Editing a minibinder against a Limisphaerales nucleotidyltransferase domain-containing protein

This site asked a binder to satisfy several kinds of chemistry at once. On the target, a nucleotidyltransferase domain-containing protein from a Limisphaerales bacterium, clustered aspartates, exposed arginines, hydrophobic side chains and the backbone of a loop shared a single surface. Any polar group covered there needed a new partner in place of water.

Target sequence: MKAAYEDLLQTATQRLVAEFQPEEIYLFGSHAWGTPGQDSDIDLMVIVPSSDERPIRRDQRAQRCLGRLLISADVLVRTRHEVNRVREVLGSLTHEVLHKGRKVYG

Starting minibinder, 85 residues: LSEEIRRKIEKIRKEFLKLLKKLKDNEKKANKVRQLIDDLVGIEDPEKAAEELEEIIERLKEIAPNEGKEIVRMIRELIEEVRRQ

Structure prediction before any mutation:
Amino acid sequence: MKAAYEDLLQTATQRLVAEFQPEEIYLFGSHAWGTPGQDSDIDLMVIVPSSDERPIRRDQRAQRCLGRLLISADVLVRTRHEVNRVREVLGSLTHEVLHKGRKVYG
Amino acid sequence: LSEEIRRKIEKIRKEFLKLLKKLKDNEKKANKVRQLIDDLVGIEDPEKAAEELEEIIERLKEIAPNEGKEIVRMIRELIEEVRRQ
């Protein structure tokens, strides 16, 4: 079970790297904490240097990039500047991702 | 956006986090609201900020239709302030 999950995570990470050439990718949410029993709940934050797209368009492109790999994955694609704007705000999702998340690329 | 509006955005974030401590489930939907609040901080265009606030209301109604009514009211008041900019 856990080994199959890690293979899925690695494949998802590789696709996102190819699509976005990010600086870093973090796993967050319940799966970052090792909670078993959740199907297809991979939550990823992909940090890119810059982007000409609105965040929702990046997130949609990331979702299509993962396609049939995951039934339910939430992928957030944010620029370094967007991350830095809220990284020190206690209670922000970004702060939690950076401090409690698992870096899976970068 | 003005510093006063940014302060009110942070108040909304704090109230949502208090609400989350009372709710027993749905971390994924709660994280969607948190993500929208994070994105909101960087929006400079008042109309785009208002649109983001409307999205936060819709997501909040999905996860806490009764418990989130006060936060929804706070957000609606903030939308009016933002659109007056």

A script chose the edits, applying each round's set to the best design so far. All structures and binding outcomes were computed predictions, with no affinity measurements behind them.

Round 1 changed the binder from R to Q at position 34 and G to S at position 42, both in helix 2. R34 had hydrogen-bonded to the backbone of target G91 and S92, rested against L93 and formed a salt bridge with E96, while G42 had grazed target R85. Where these edits were made, predicted affinity slipped. Q34 still met target G91 and L93, but the salt bridge and the arginine's hydrogen bonds were gone, and S42 made only glancing contact. The shorter, neutral residue at 34 was the likelier cause, and the starting design stayed.

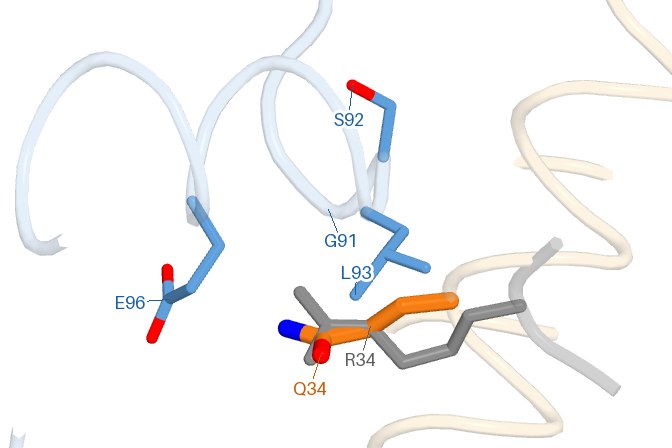
R to Q at position 34, with the old side chain gray, the new one orange and target G91, S92, L93 and E96 blue. Only one of the repeated predictions is pictured each time, with dashes for its possible hydrogen bonds; the text goes by what most predictions agree on, which may be fewer bonds.

Round 2 combined K to R at positions 28 and 32 with R to Q at position 34. K28 had paired with target D41 and D74, K32 had no regular partner, and R34 had held the target's G91 loop. The predicted effect on binding was strongly negative. The variant could not be placed reliably, so contacts could not explain why it fell further than the previous one.

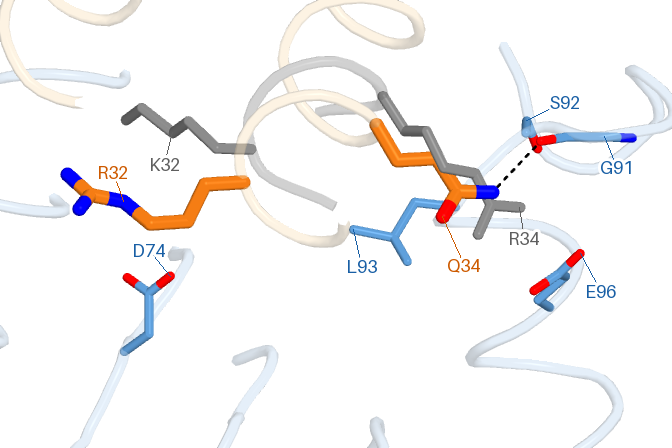
R to Q at position 34 and K to R at position 32, with target D74, G91, S92, L93 and E96.

Round 3 tried R to H at position 34, Q to Y at position 35 and D to K at position 38. Beside R34's hold on the loop, Q35 had lain against target L76 and R78, and D38 had hydrogen-bonded to target T94 and the backbone of L93 and T94. Against the best design so far, the variant's computed binding was judged far worse. No dependable binding mode emerged. Lysine cannot accept hydrogen bonds from backbone amides as aspartate does, a plausible cause, though the other edits may have contributed.

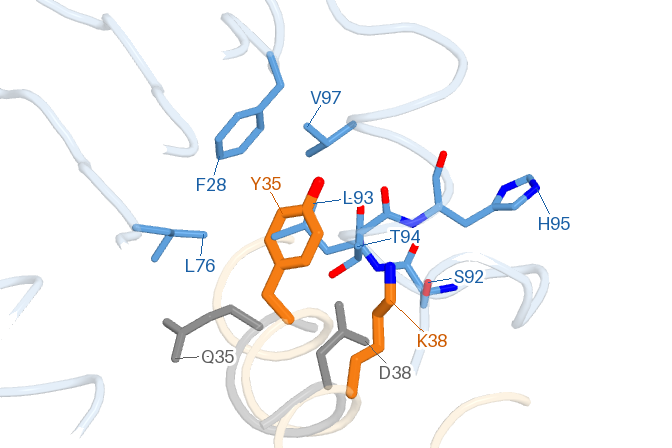
D to K at position 38 and Q to Y at position 35, overlaid on the earlier pose near target L76, S92, L93 and T94.

Round 4 paired K to R at position 28 with G to S at position 42. K28 had formed salt bridges with target D41 and D74, and G42 had just reached target R85. With these edits in place, the binder was predicted to outperform the best design so far, and both were carried forward. R28 added a salt bridge to target D43, while S42 remained peripheral. Arginine's broad guanidinium group probably spanned the aspartate cluster better, although neither edit was tested alone.

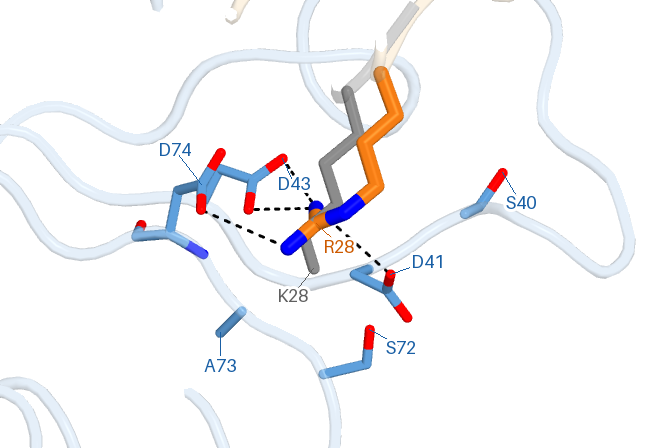
K to R at position 28, with target D41, D43, S72 and D74.

Round 5 introduced L to D at position 17, K to P at position 32 and R to V at position 34. L17, in helix 1, had touched target G91, K32 had been free, and R34's only steady contact in the updated model was target L93. Of the two designs, the better predicted binder by far was the best design so far. The variant's placement was uncertain. Proline may have disrupted helix 2, and aspartate may have put charge where a nonpolar contact belonged.

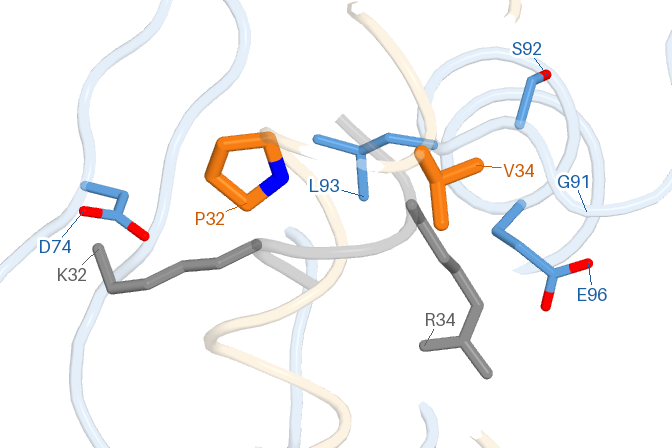
R to V at position 34 and K to P at position 32, overlaid on the earlier pose near target D74, L93 and E96.

Round 6 made L to Y at position 17, R to K at position 28 and K to N at position 32. L17 had leaned on target G91, R28 had engaged the target's aspartates, and K32 had lacked a partner. Due to these edits, the modelled interaction was severely undermined, leaving no trustworthy arrangement. Lysine at 28 merely restored the starting residue, so tyrosine's bulk or asparagine's poor helix propensity probably added to the loss.

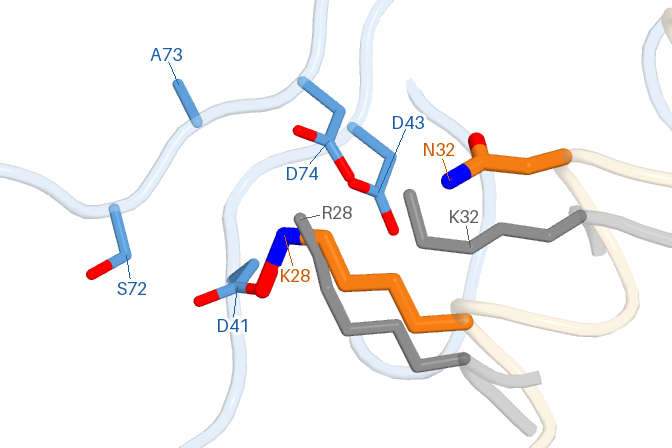
R to K at position 28 and K to N at position 32, with target D41, D43 and D74.

Round 7 tested L to F at position 17, R to E at position 34 and V to H at position 41. The old residues had touched target G91, L93 and V86, respectively. Where these edits were made, predicted affinity dropped steeply. F17 kept its contact and H41 shifted to target V89, but E34 sat close to the similarly charged target E96, and R28 lost its salt bridges to target D43 and D74. Repulsion at the loop may have helped unseat the helix.

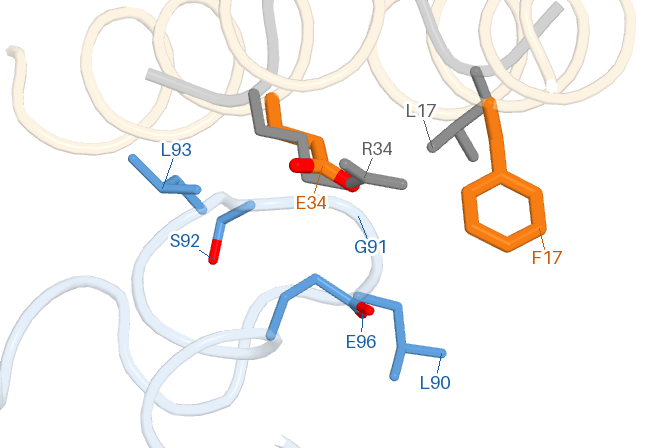
R to E at position 34 and L to F at position 17, with target L90, G91, S92, L93 and E96.

Round 8 brought L to F at position 20, K to I at position 32 and R to Q at position 34. Of the old residues, only R34 had consistently met the target, at L93. The effect on computed binding was sharply negative. With no reliable complex to inspect, the cause remained open, though a larger residue at 20 might have disturbed the binder's own packing and compounded the loss of arginine.

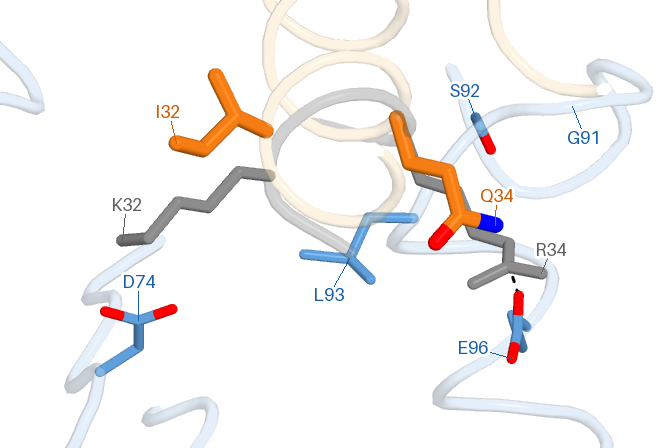
R to Q at position 34 and K to I at position 32, with target D74, G91, L93 and E96.

Round 9 applied R to E at position 34, Q to D at position 35 and S to W at position 42. R34 had rested on target L93 and Q35 on target L76, while S42 had brushed target R85. Set against the best design so far, the variant was predicted to bind far worse. Its position could not be established. Acidic groups near target E96 and the nonpolar L76 may have been costly, as may tryptophan's size.

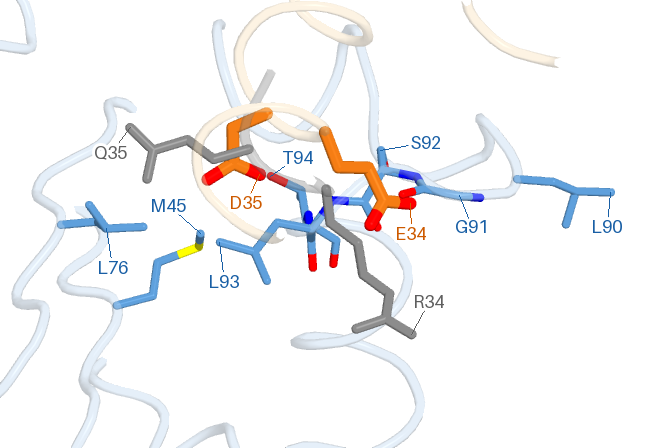
R to E at position 34 and Q to D at position 35, overlaid on the earlier pose near target M45, L76 and L93.

Round 10 made N to A at position 31 and I to V at position 37, both in helix 2. N31 had sat against target L93, and I37 had no lasting target contact. With these edits in place, the binder roughly matched the best design so far in predicted binding, and they were not kept. A31 scarcely reached target L93, but V37 met target G91 and S92, and L17 and L20 gained contact with the same loop. Small gains and losses seemingly cancelled.

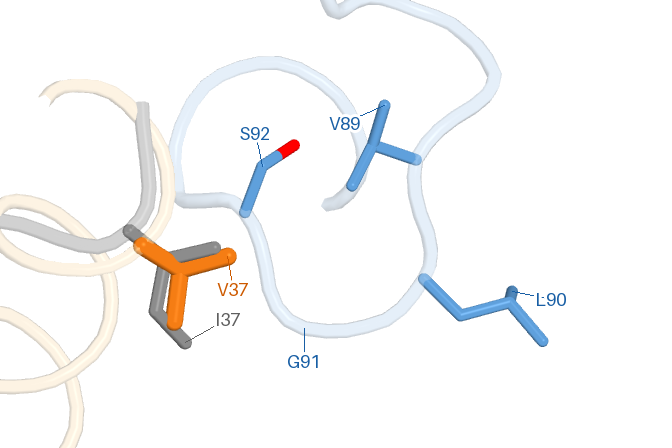
I to V at position 37, with target V89, L90, G91 and S92.

Round 11 combined R to Q at position 34, Q to R at position 35 and K to E at position 69. R34 had contacted target L93 and Q35 target L76, while K69, in helix 4, had no target partner. Of the two designs, the best design so far was expected to bind better. Q34 stayed on target L93, E69 remained unengaged, and R35 paired with target D59 but approached target R78. That repulsion, or the loss of R34, may have outweighed the new salt bridge.

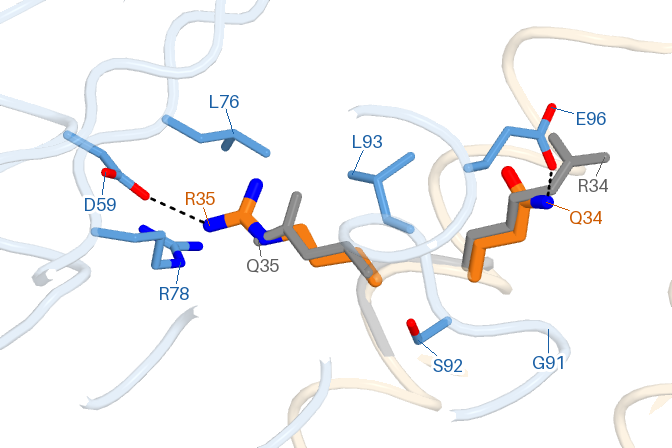
R to Q at position 34 and Q to R at position 35, with target D59, L76, R78, L93 and E96.

Round 12 tried L to V at position 20, N to H at position 31 and R to E at position 34. N31 and R34 had both lain against target L93, and L20 had made no regular target contact. Due to these edits, the predicted interaction was greatly weakened. No clear docking resulted, but glutamate near target E96 was again a reasonable suspect.

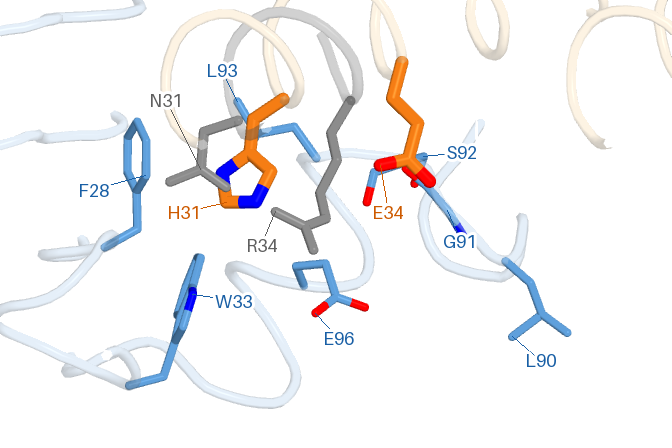
R to E at position 34 and N to H at position 31, overlaid on the earlier pose near target F28, W33, L93 and E96.

Round 13 introduced Q to N at position 35, D to M at position 38 and E to I at position 44. Q35 had touched target L76, D38 had hydrogen-bonded to target L93 and T94, and E44, in a binder loop, had skimmed target R85. Where these edits were made, computed affinity plunged, and the binder's placement became unreliable. Aspartate had apparently capped the exposed amides at the start of a target helix, a role that suits methionine no better than lysine.

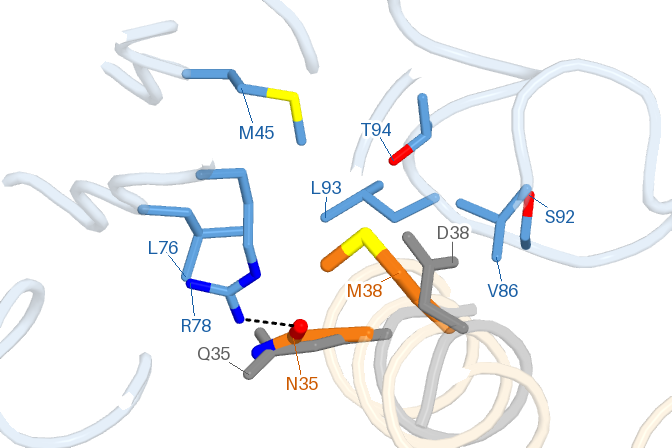
D to M at position 38 and Q to N at position 35, with target L76, R78, V86, S92, L93 and T94.

Round 14 made K to R at position 32 and, in helix 3, K to E at position 48 and E to T at position 52. None of the old residues had steadily touched the target. The predicted effect on binding was positive, and all three edits were carried forward. E48 formed a salt bridge with target R54, T52 stayed free, and R32 lay near the like charge of target R78. R28 also gained a hydrogen bond to the backbone of target S72. The charge reversal at 48 offered the simplest explanation, but it was not isolated.

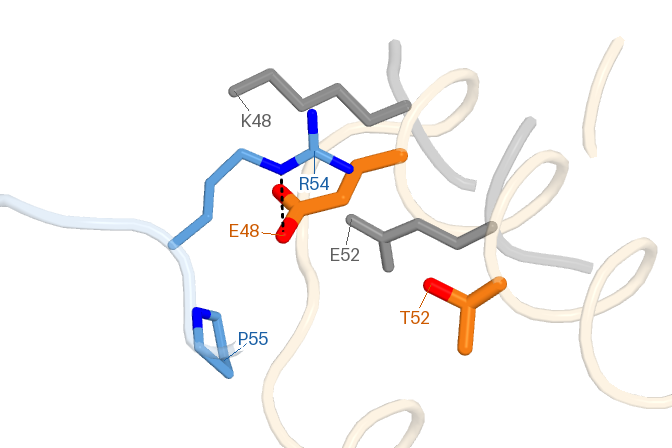
K to E at position 48 and E to T at position 52, with the old binder overlaid on the new pose near target R54 and P55.

Round 15 tested R to Q at position 34 with E to K at positions 62 and 67. In the current model R34 had again engaged target G91, S92, L93 and E96, whereas neither glutamate had a target partner. Compared with the best design so far, the variant's modelled binding was judged far worse. Q34 retained target G91 and L93 but lost S92 and E96, and the lysines stayed off the interface. This pointed to R34, although the shift in overall charge could also have mattered.

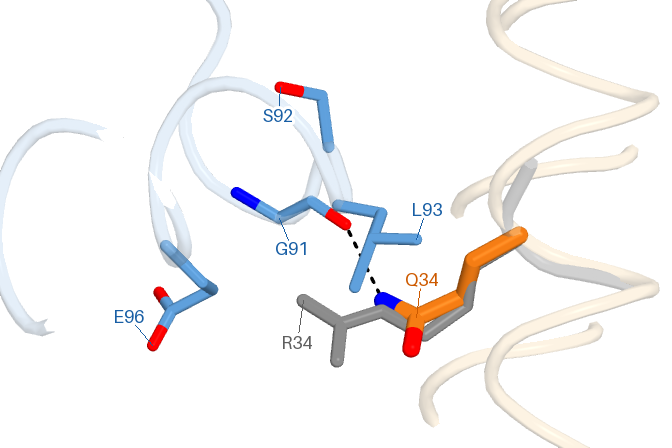
R to Q at position 34, with target G91, S92, L93 and E96.

Round 16 applied Q to N at position 35, E to K at position 48 and E to R at position 58. Q35 had nestled among target L76, R78 and L93, E48 had paired with target R54, and E58 had been free. With these edits in place, the binder was predicted to be about level with the best design so far, which was retained. The salt bridges from positions 48 and 51 to target R54 disappeared, but N35 hydrogen-bonded to target R78, and R32 moved from that arginine to pair with target D74. Either these gains compensated or the R54 contacts contributed only modestly.

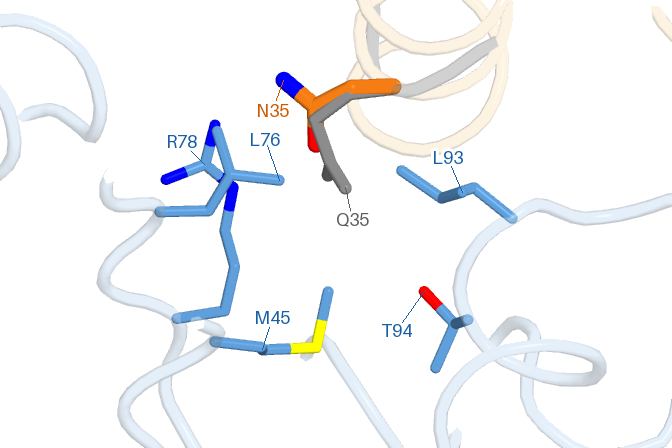
Q to N at position 35, with target M45, L76, R78, L93 and T94.

The overall best design came from round 14 and was predicted to bind better than the start, with a confidently modelled interface. It carried K to R at positions 28 and 32, G to S at position 42, K to E at position 48 and E to T at position 52.

Final sequence: LSEEIRRKIEKIRKEFLKLLKKLKDNERKANRVRQLIDDLVSIEDPEEAAETLEEIIERLKEIAPNEGKEIVRMIRELIEEVRRQ

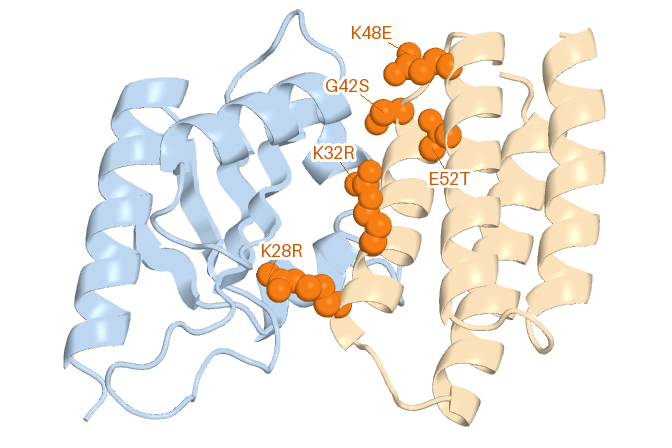
The final complex, with the target pale blue, the binder pale orange and side chains that differ from the start as orange spheres.

The predictions favored a binder that presented helix 2 with arginine at 34 for the target's loop backbone and E96, aspartate at 38 for the amides of target L93 and T94, and arginine at 28 for target D41, D43 and D74. Every variant lacking R34 or D38 fared worse, though always with other edits present. Around these, the favored design kept leucine at 17 and valine at 41 for nonpolar contact, aspartate at 39 for target R78, and a neutral amide at 35. Glutamates at 48 and 51 complemented target R54 but appeared dispensable, and smaller residues were tolerated at 31 and 37. The predictions argued against negative charge at 34, a positive or nonpolar residue at 38 and, more tentatively, poor helix formers at 32.